Q: What chemical problem does this site pose?

A: The target, a DUF7344 domain-containing protein from Halovivax, presents a mostly helical surface where arginines, histidines and amides lie beside exposed methionine, valine and alanine. The binder, a nanobody, has to satisfy polar groups while covering nonpolar ones. All structures and binding outcomes here are computed, not measured.

Q: Here are the starting sequences, with the nanobody numbered sequentially rather than by an antibody scheme.

Target: MGNGTSVDQVMEALQNGHRRRVLTAIQEDAPLSVADATRSVAGDSDCGEGRAASVRVMLHHAHLPKLEAMDYICWDREDGTISEGPAWNEIAPFVQQGDGIASEPPVDLLGE

Binder: EVQLVESGGGLVQAGGSLRLSCVASGIIRKNDDLAWYRQPPGNERDWVATIGDKDTFYADSVKGRFTVSRDNAKNTLYLQMNSLEPEDTATYYCWDDEGNIWGQGTLVTVSS

In silico complex, binder last:
């Protein structure tokens, strides 16, 4: 008897765009600081520092704790770093989709 | 594509209240983080508040006075502003992190 299947948790994790972007950033550049993750998620848009502030609070207080609780990431608060978690291999195939539509299968006809 | 239309701005005396609305048209994800920003005259946009699935966060300058909420059935984001101060004078914008699009904004002027 579990908290649901691993597929259900993958779908829940991927429903939010910030969480998808964090997972992509970890796949590419782990380990990351929260500031590095914030820059990856906020991007270089014309929104400036205001968007970065919003993203930072949402990552720190909502999204990173949620992904950590699902075991998809490890967050070492003493080092200030974020890295792949014990269940990373369950979500990693869906992260490489890149388009962020969450319902798309993780298939890339050109990449292996 | 998502289009965002803010409304509810106007002239109000200090200590007063206003409720801003932001109606999204097109496709919006129910689990997107949504935010309010403001741009005081002659200054850059500042983050005001963000609402995710279950969490809300506020800039220190508005905490306790402003309340953000959302109605996913109507694709609408709200900002209830109480105890308004002249320093709250700004054009207020809403933001959807997946849309990366700003509306035209709604002007709030707080007179002393």
């Amino acid at each position: 008897m579990g908290n649901g299947t691993s597929v259900d948790q993958v779908m829940e994790a991927l429903q939010n765009g910030h969480r998808r972007r964090v997972l992509t950033a970890i796949q590419e550049d782990a380990p990351l600081s929260v500031a590095d993750a914030t820059r990856s998620v906020a991007g270089d848009s014309d929104c400036g520092e205001g968007r970065a502030a919003s993203v930072r609070v949402m990552l720190h207080h909502a999204h990173l704790p949620k992904l950590e609780a699902m075991d998809y990431i490890c967050w070492d608060r003493e080092d200030g770093t974020i890295s792949e978690g014990p269940a990373w291999n369950e979500i990693a195939p869906f992260v490489q989709q890149g388009d962020g539509i969450a319902s798309e299968p993780p298939v890339d006809l050109l990449g292996e | 594509e998502v289009q965002l239309v803010e409304s509810g701005g106007g002239l109000v005396q200090a200590g007063g209240s206003l409720r801003l609305s932001c109606v999204a048209s097109g496709i919006i994800r129910k689990n997107d983080d949504l935010a309010w920003y403001r741009q005081p005259p002659g200054n850059e946009r500042d983050w005001v508040a963000t609402i995710g699935d279950k969490d809300t966060f506020y800039a220190d300058s508005v905490k306790g006075r402003f309340t953000v909420s959302r109605d996913n059935a109507k694709n609408t984001l709200y900002l209830q502003m109480n105890s308004l101060e002249p320093e709250d004078t700004a054009t207020y914008y809403c933001w959807d992190d997946e849309g990366n699009i700003w509306g035209q904004g709604t002007l709030v002027t707080v007179s002393s």

Each mutant is compared with the reference, the best design so far. What is the impact of the binder replacements D33Y in CDR1 and E98L in CDR3?

A: Predicted binding strength decreases. D33 hydrogen-bonds to target N16 and H63, whereas tyrosine only rests against target A62 and H63. Leucine gives up E98's salt bridges to target R20 and R21, and the binder shifts. Either loss could be responsible.

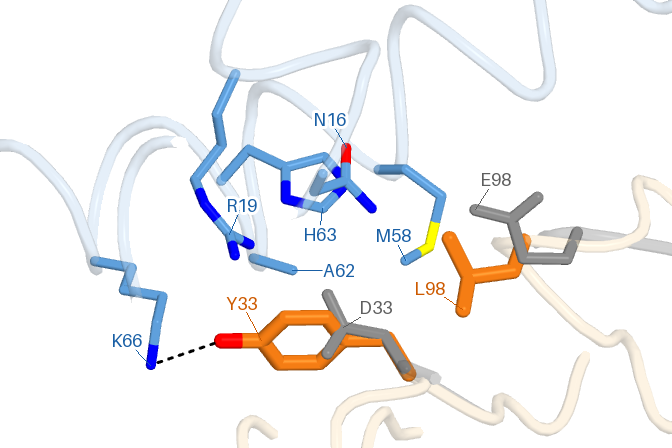
D33Y and E98L with target N16, M58, A62 and H63, showing old side chains in gray, new ones in orange and target residues in blue. These views use one predicted model apiece and draw its polar contacts as dashes; the text goes by what most predictions agree on, which may be fewer bonds.

Q: Would F57T in CDR2, together with E98L, hurt binding?

A: Yes, it is predicted to hurt badly. No reliable complex emerges, so the new contacts are unknown. The pair removes both a ring covering target V57, M58 and H61 and the charge facing target R20 and R21.

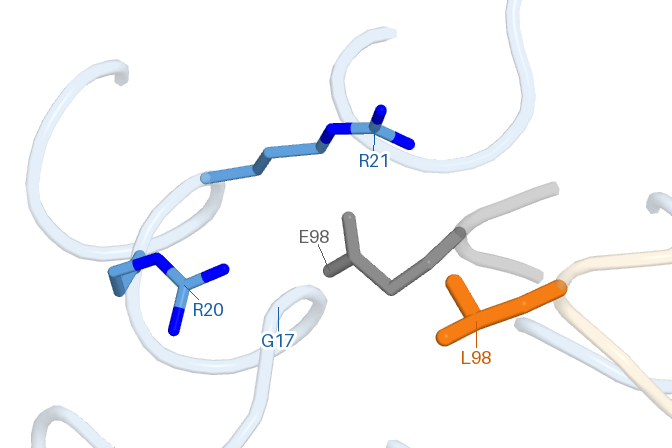
E98L with target G17, R20 and R21.

Q: Any benefit from N31Y in CDR1 with G99I in CDR3?

A: Yes, a predicted benefit, and this mutant becomes the reference. Tyrosine loses asparagine's hydrogen bond to target Q15 but still lies against it and keeps the backbone hydrogen bond to target N16. Neither glycine nor isoleucine at 99 makes a lasting contact. The ring may cover more surface, but the contacts don't establish which replacement helps.

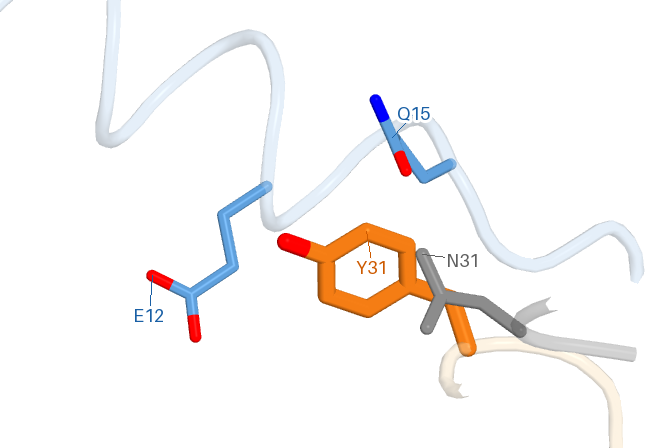
N31Y with target E12 and Q15.

Q: Is a mutant with D33Y alone predicted to bind more strongly?

A: No, it appears to bind far more weakly. Tyrosine reaches target M58, A62 and H63 but forfeits the hydrogen bonds to target N16 and H63. The binder moves, and its D97 loses a salt bridge to target R51. This polar spot seems to need a compact hydrogen-bond acceptor.

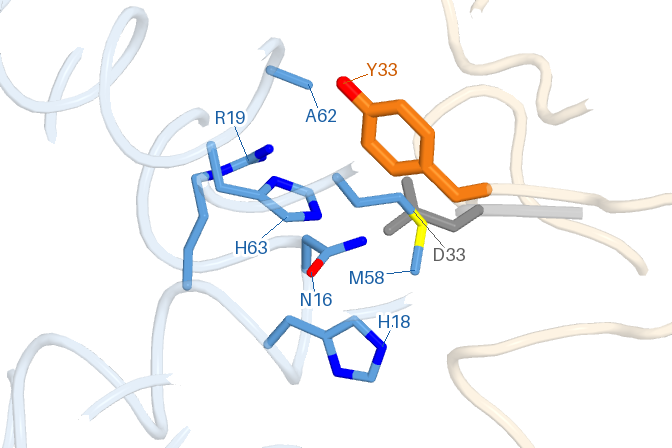
D33Y with target N16, H18, M58, A62 and H63.

Q: Would binding be better or worse after G52D in CDR2?

A: Worse, by the prediction. Glycine only grazes target M58, while aspartate sits against it. That extra contact probably comes at the price of stripping water from a charge beside a nonpolar side chain.

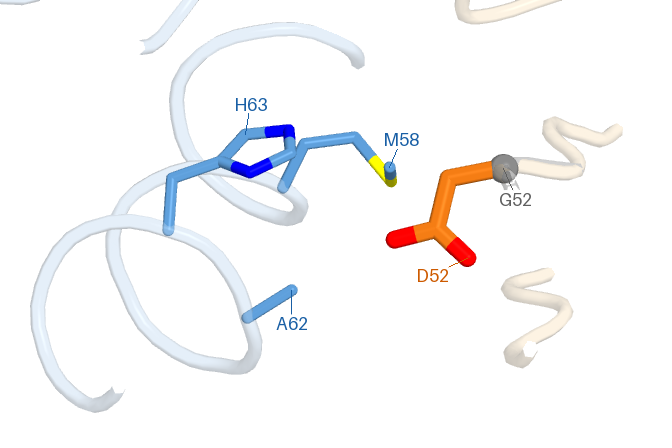
G52D with target M58, A62 and H63.

Q: How do Y31F and D32G, both in CDR1, affect binding strength?

A: It falls sharply in the prediction. Phenylalanine only skims target Q15 and N16, the backbone hydrogen bond is gone, and the binder repositions. Residue 32 hardly meets the target in either form. Glycine may loosen the loop, or the tyrosine hydroxyl may matter; the pair doesn't separate these.

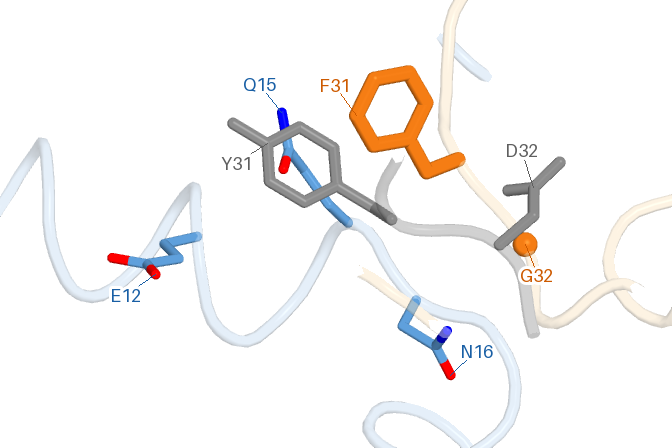
Y31F and D32G with target E12, Q15 and N16.

Q: Would D55Y and F57Y in CDR2 weaken the binder's hold?

A: Yes, they are expected to weaken it greatly. Y55 leans on target A62, which aspartate only brushed, while Y57 keeps target V57 and H61 but loses target M58. Two tyrosines might crowd this patch, though such modest contact changes don't explain so large a drop.

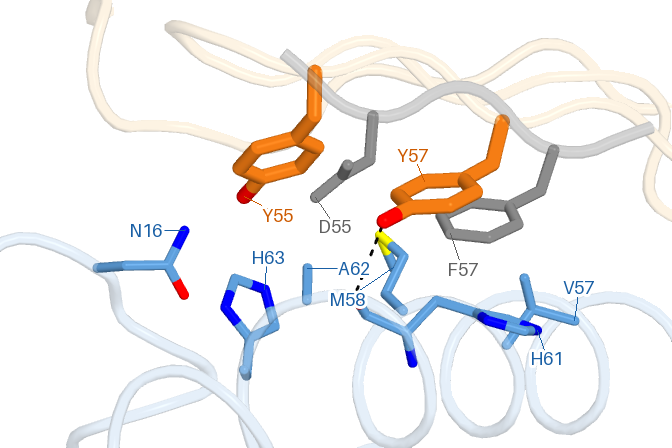
F57Y and D55Y with target V57, M58, H61 and A62.

Q: Is anything gained from G52K in CDR2 with W95S in CDR3?

A: No, the pair is a predicted liability. Lysine reaches target M58 and A62 but brings its positive charge near target R19, and serine loses tryptophan's light touch on target R51. The binder settles differently, breaking the hydrogen bonds from its Y31 and D97 to target N16 and H18. Repulsion is one plausible cause.

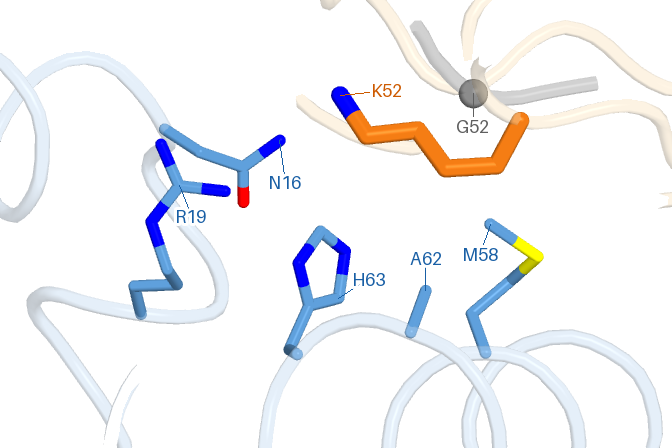
G52K with target R19, M58 and A62.

Q: Is the D97E mutant, in CDR3, predicted to bind more strongly?

A: No, it appears comparable, so the reference stays. Glutamate keeps the salt bridge to target R51 and still contacts target H18, though without aspartate's hydrogen bond. Charge seems to matter more here than exact length.

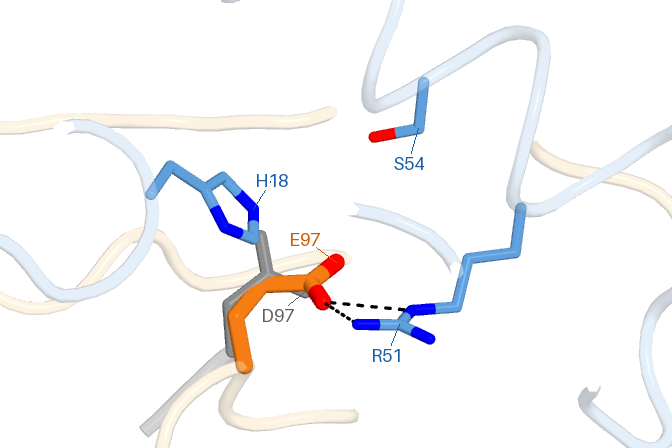
D97E with target H18, R51 and S54.

Q: Better or worse with F57Y and E98Y?

A: Worse, the modelling suggests. Y57 covers the same target residues as phenylalanine. Y98 abandons the salt bridge to target R20 and a hydrogen bond to the backbone of target G17, lying against target E104 as the binder shifts. The blame can't be placed on either tyrosine alone.

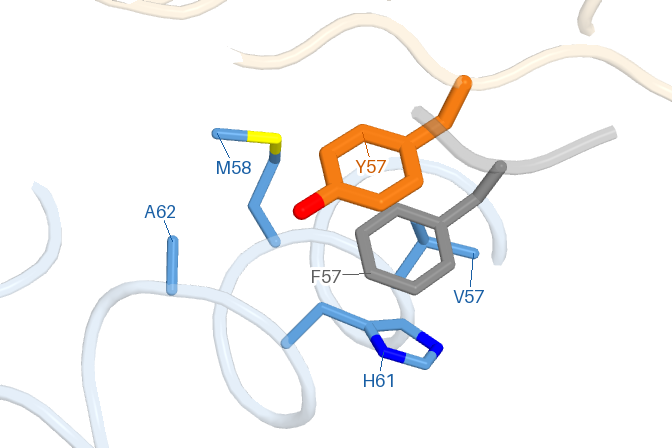
F57Y with target V57, M58, H61 and A62.

Q: What does D55L in CDR2 do to binding strength?

A: Predicted strength increases, making this the reference. Aspartate scarcely reached target H61 and A62, whereas leucine nestles against both. A histidine ring and an alanine methyl probably suit a hydrocarbon neighbor better than a carboxylate, which prefers to stay in water.

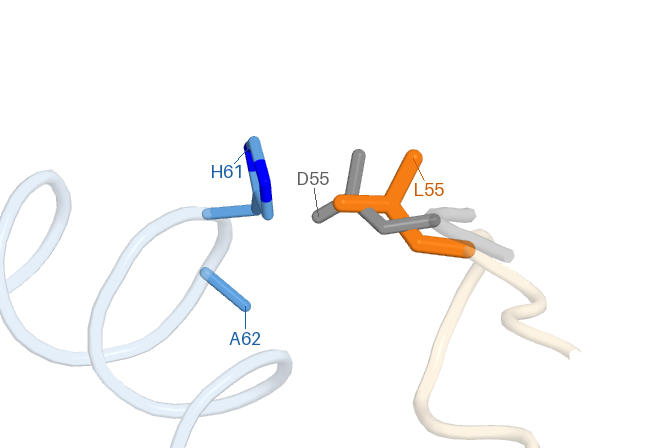
D55L with target H61 and A62.

Q: Would R29S in CDR1 with G52S in CDR2 hurt?

A: No, the prediction is that they help, and both join the reference. R29 held a positive charge near target R20, while serine there makes no steady contact. S52 lightly touches target A62 and H63. Relief of repulsion may outweigh the loss of binder E98's hydrogen bond to target G17, but neither serine is tested alone.

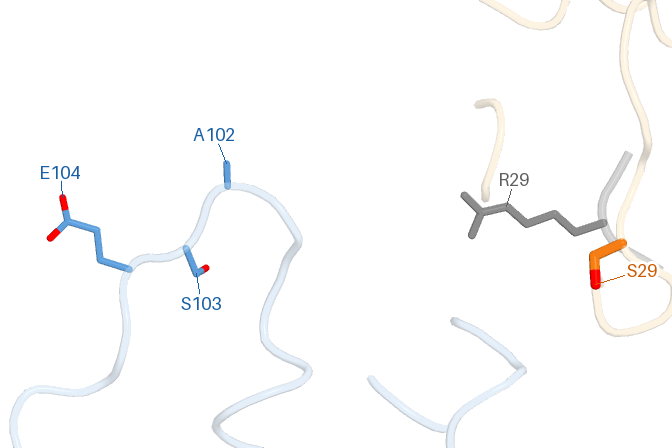
R29S with target A102, S103 and E104.

Q: Any benefit from Y31N, restoring the original residue, with D97M?

A: None; they are a serious liability in the prediction. Asparagine regains its hydrogen bond to target Q15, but the backbone bond to target N16 goes. Methionine leaves aspartate's partners, target H18 and R51, for target V57, M58 and A62 as the binder moves. Those greasy contacts apparently don't make up for the lost polar ones.

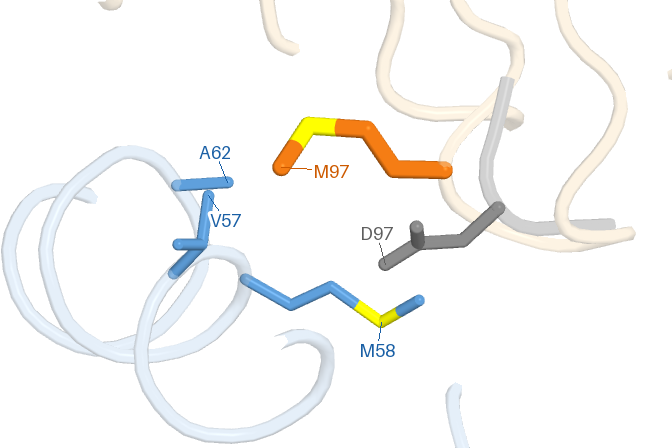
D97M with target V57, M58 and A62.

Q: Is the mutant with T50Y in CDR2 and N100D in CDR3 expected to bind more strongly?

A: No, it appears much weaker. Tyrosine keeps contact with target M58 but loses threonine's hydrogen bond to target S54, while residue 100 stays peripheral. Binder framework residues Y37 and W47 lose contact with target R51 and G50, respectively. The large ring may pry this region apart, though the added charge could contribute.

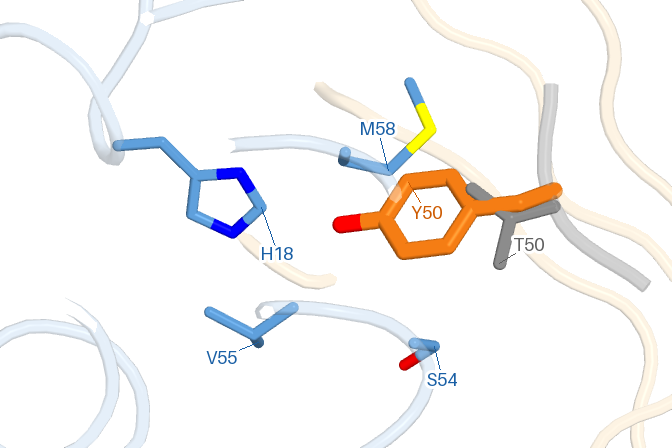
T50Y with target H18, S54, V55 and M58.

Q: Would binding be better or worse after F57L alone?

A: Far worse, according to the prediction. Leucine still meets target V57 and H61 and adds target M58. Elsewhere, though, binder D33 loses its hydrogen bond to target H18, and binder W47 parts from target G50. The flat ring may set how the whole binder sits, which hydrophobicity alone cannot do.

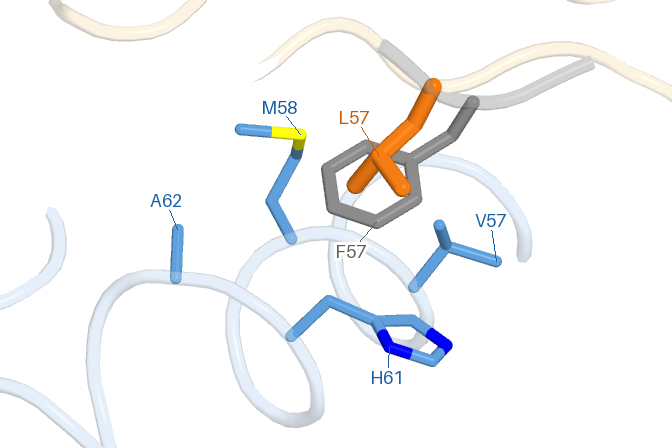
F57L with target V57, M58, H61 and A62.

Q: What is the impact of E98M?

A: Predicted binding strength is essentially unaffected, and the reference keeps glutamate. Methionine trades the salt bridge with target R20 for contact with target G17, H18 and R21. An exposed salt bridge is often worth little, so a flexible side chain covering nearby surface may compensate.

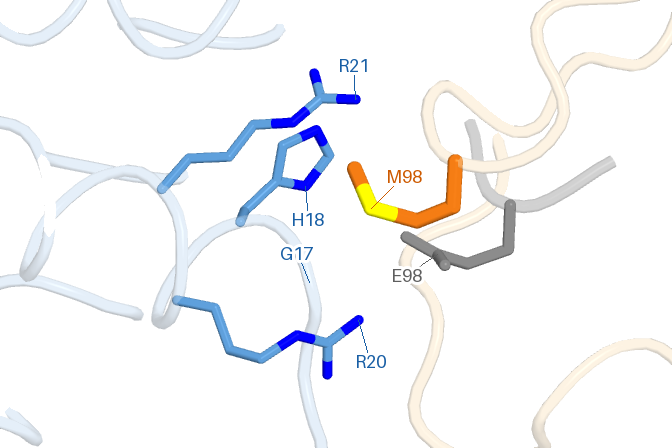
E98M with target G17, H18, R20 and R21.

Q: Would L55I with D97N hurt binding?

A: Yes, severely, in the computed complex. Isoleucine contacts target A62 just as leucine does. Asparagine hydrogen-bonds to target H18 and also N16, but cannot form the salt bridge to target R51. Since glutamate is tolerated at 97, lost charge is the likelier cause, although isoleucine's branching could contribute.

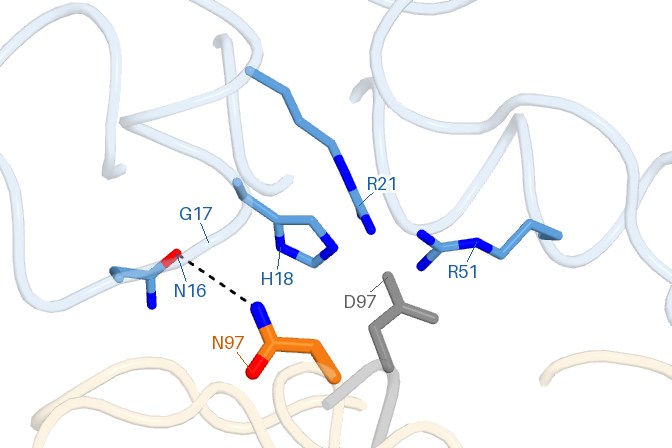
D97N with target N16, H18, R21 and R51.

Q: Any benefit from D33M with E98L?

A: No, a heavy predicted cost, and no trustworthy arrangement from which to read new contacts. In the reference, D33 hydrogen-bonds to target N16, H18 and H63, a network methionine cannot reproduce. Leucine also removes the charge paired with target R20.

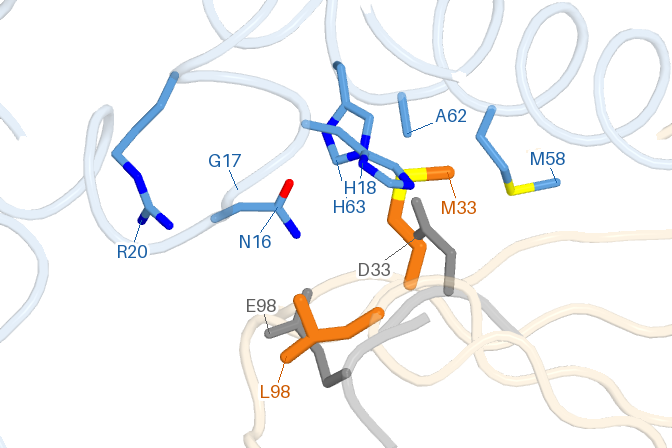
D33M and E98L with target N16, H18, R20 and H63.

Q: Is the mutant with Y31T and D33V predicted to bind more strongly?

A: No, it appears far weaker. Threonine leaves target Q15 and N16, and valine merely rests against target H63, with all of aspartate's hydrogen bonds gone. In the displaced binder, D32 forms salt bridges to target R19 and K66, but Y37 and W47 lose contacts around target G50. The new ion pairs seem a poor exchange.

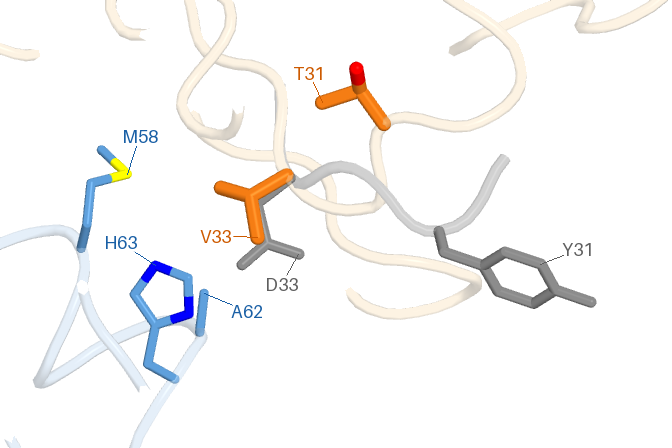
D33V and Y31T with target M58, A62 and H63.

Q: Which design is best overall?

A: The one carrying R29S, N31Y, G52S, D55L and G99I. It is predicted to bind far better than the starting design, with a confidently modelled interface.

Final binder: EVQLVESGGGLVQAGGSLRLSCVASGIISKYDDLAWYRQPPGNERDWVATISDKLTFYADSVKGRFTVSRDNAKNTLYLQMNSLEPEDTATYYCWDDEINIWGQGTLVTVSS

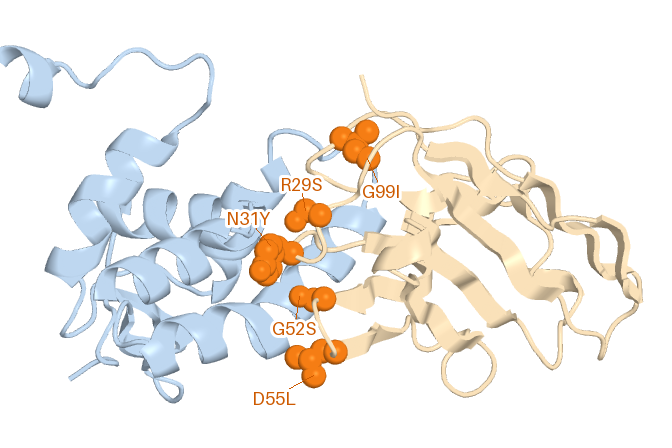
The final complex, with the target pale blue, the binder pale orange and side chains that differ from the start as orange spheres.

Q: What does this target want from a binder?

A: The predictions favor two acidic anchors: binder D33, hydrogen-bonding to target N16, H18 and H63, and aspartate or glutamate at binder 97, paired with target R51. Binder 98 is more forgiving, accepting glutamate or methionine.

Along the target helix from G50 to A62, they favor phenylalanine at binder 57 and leucine at 55. The best design also keeps T50 bonded to target S54, and framework Y37 and W47 against the start of that helix. Tyrosine at binder 31 and serines at 29 and 52 belong to favorable pairs, so their individual value is less certain.

They disfavor bulky or nonpolar residues at binder 33, leucine at 57 and charge at 52, and probably also a neutral residue at 97, a large ring at 50 and positive charge near the target's arginines. Added contact tends not to pay when it costs the polar anchors or unseats the binder.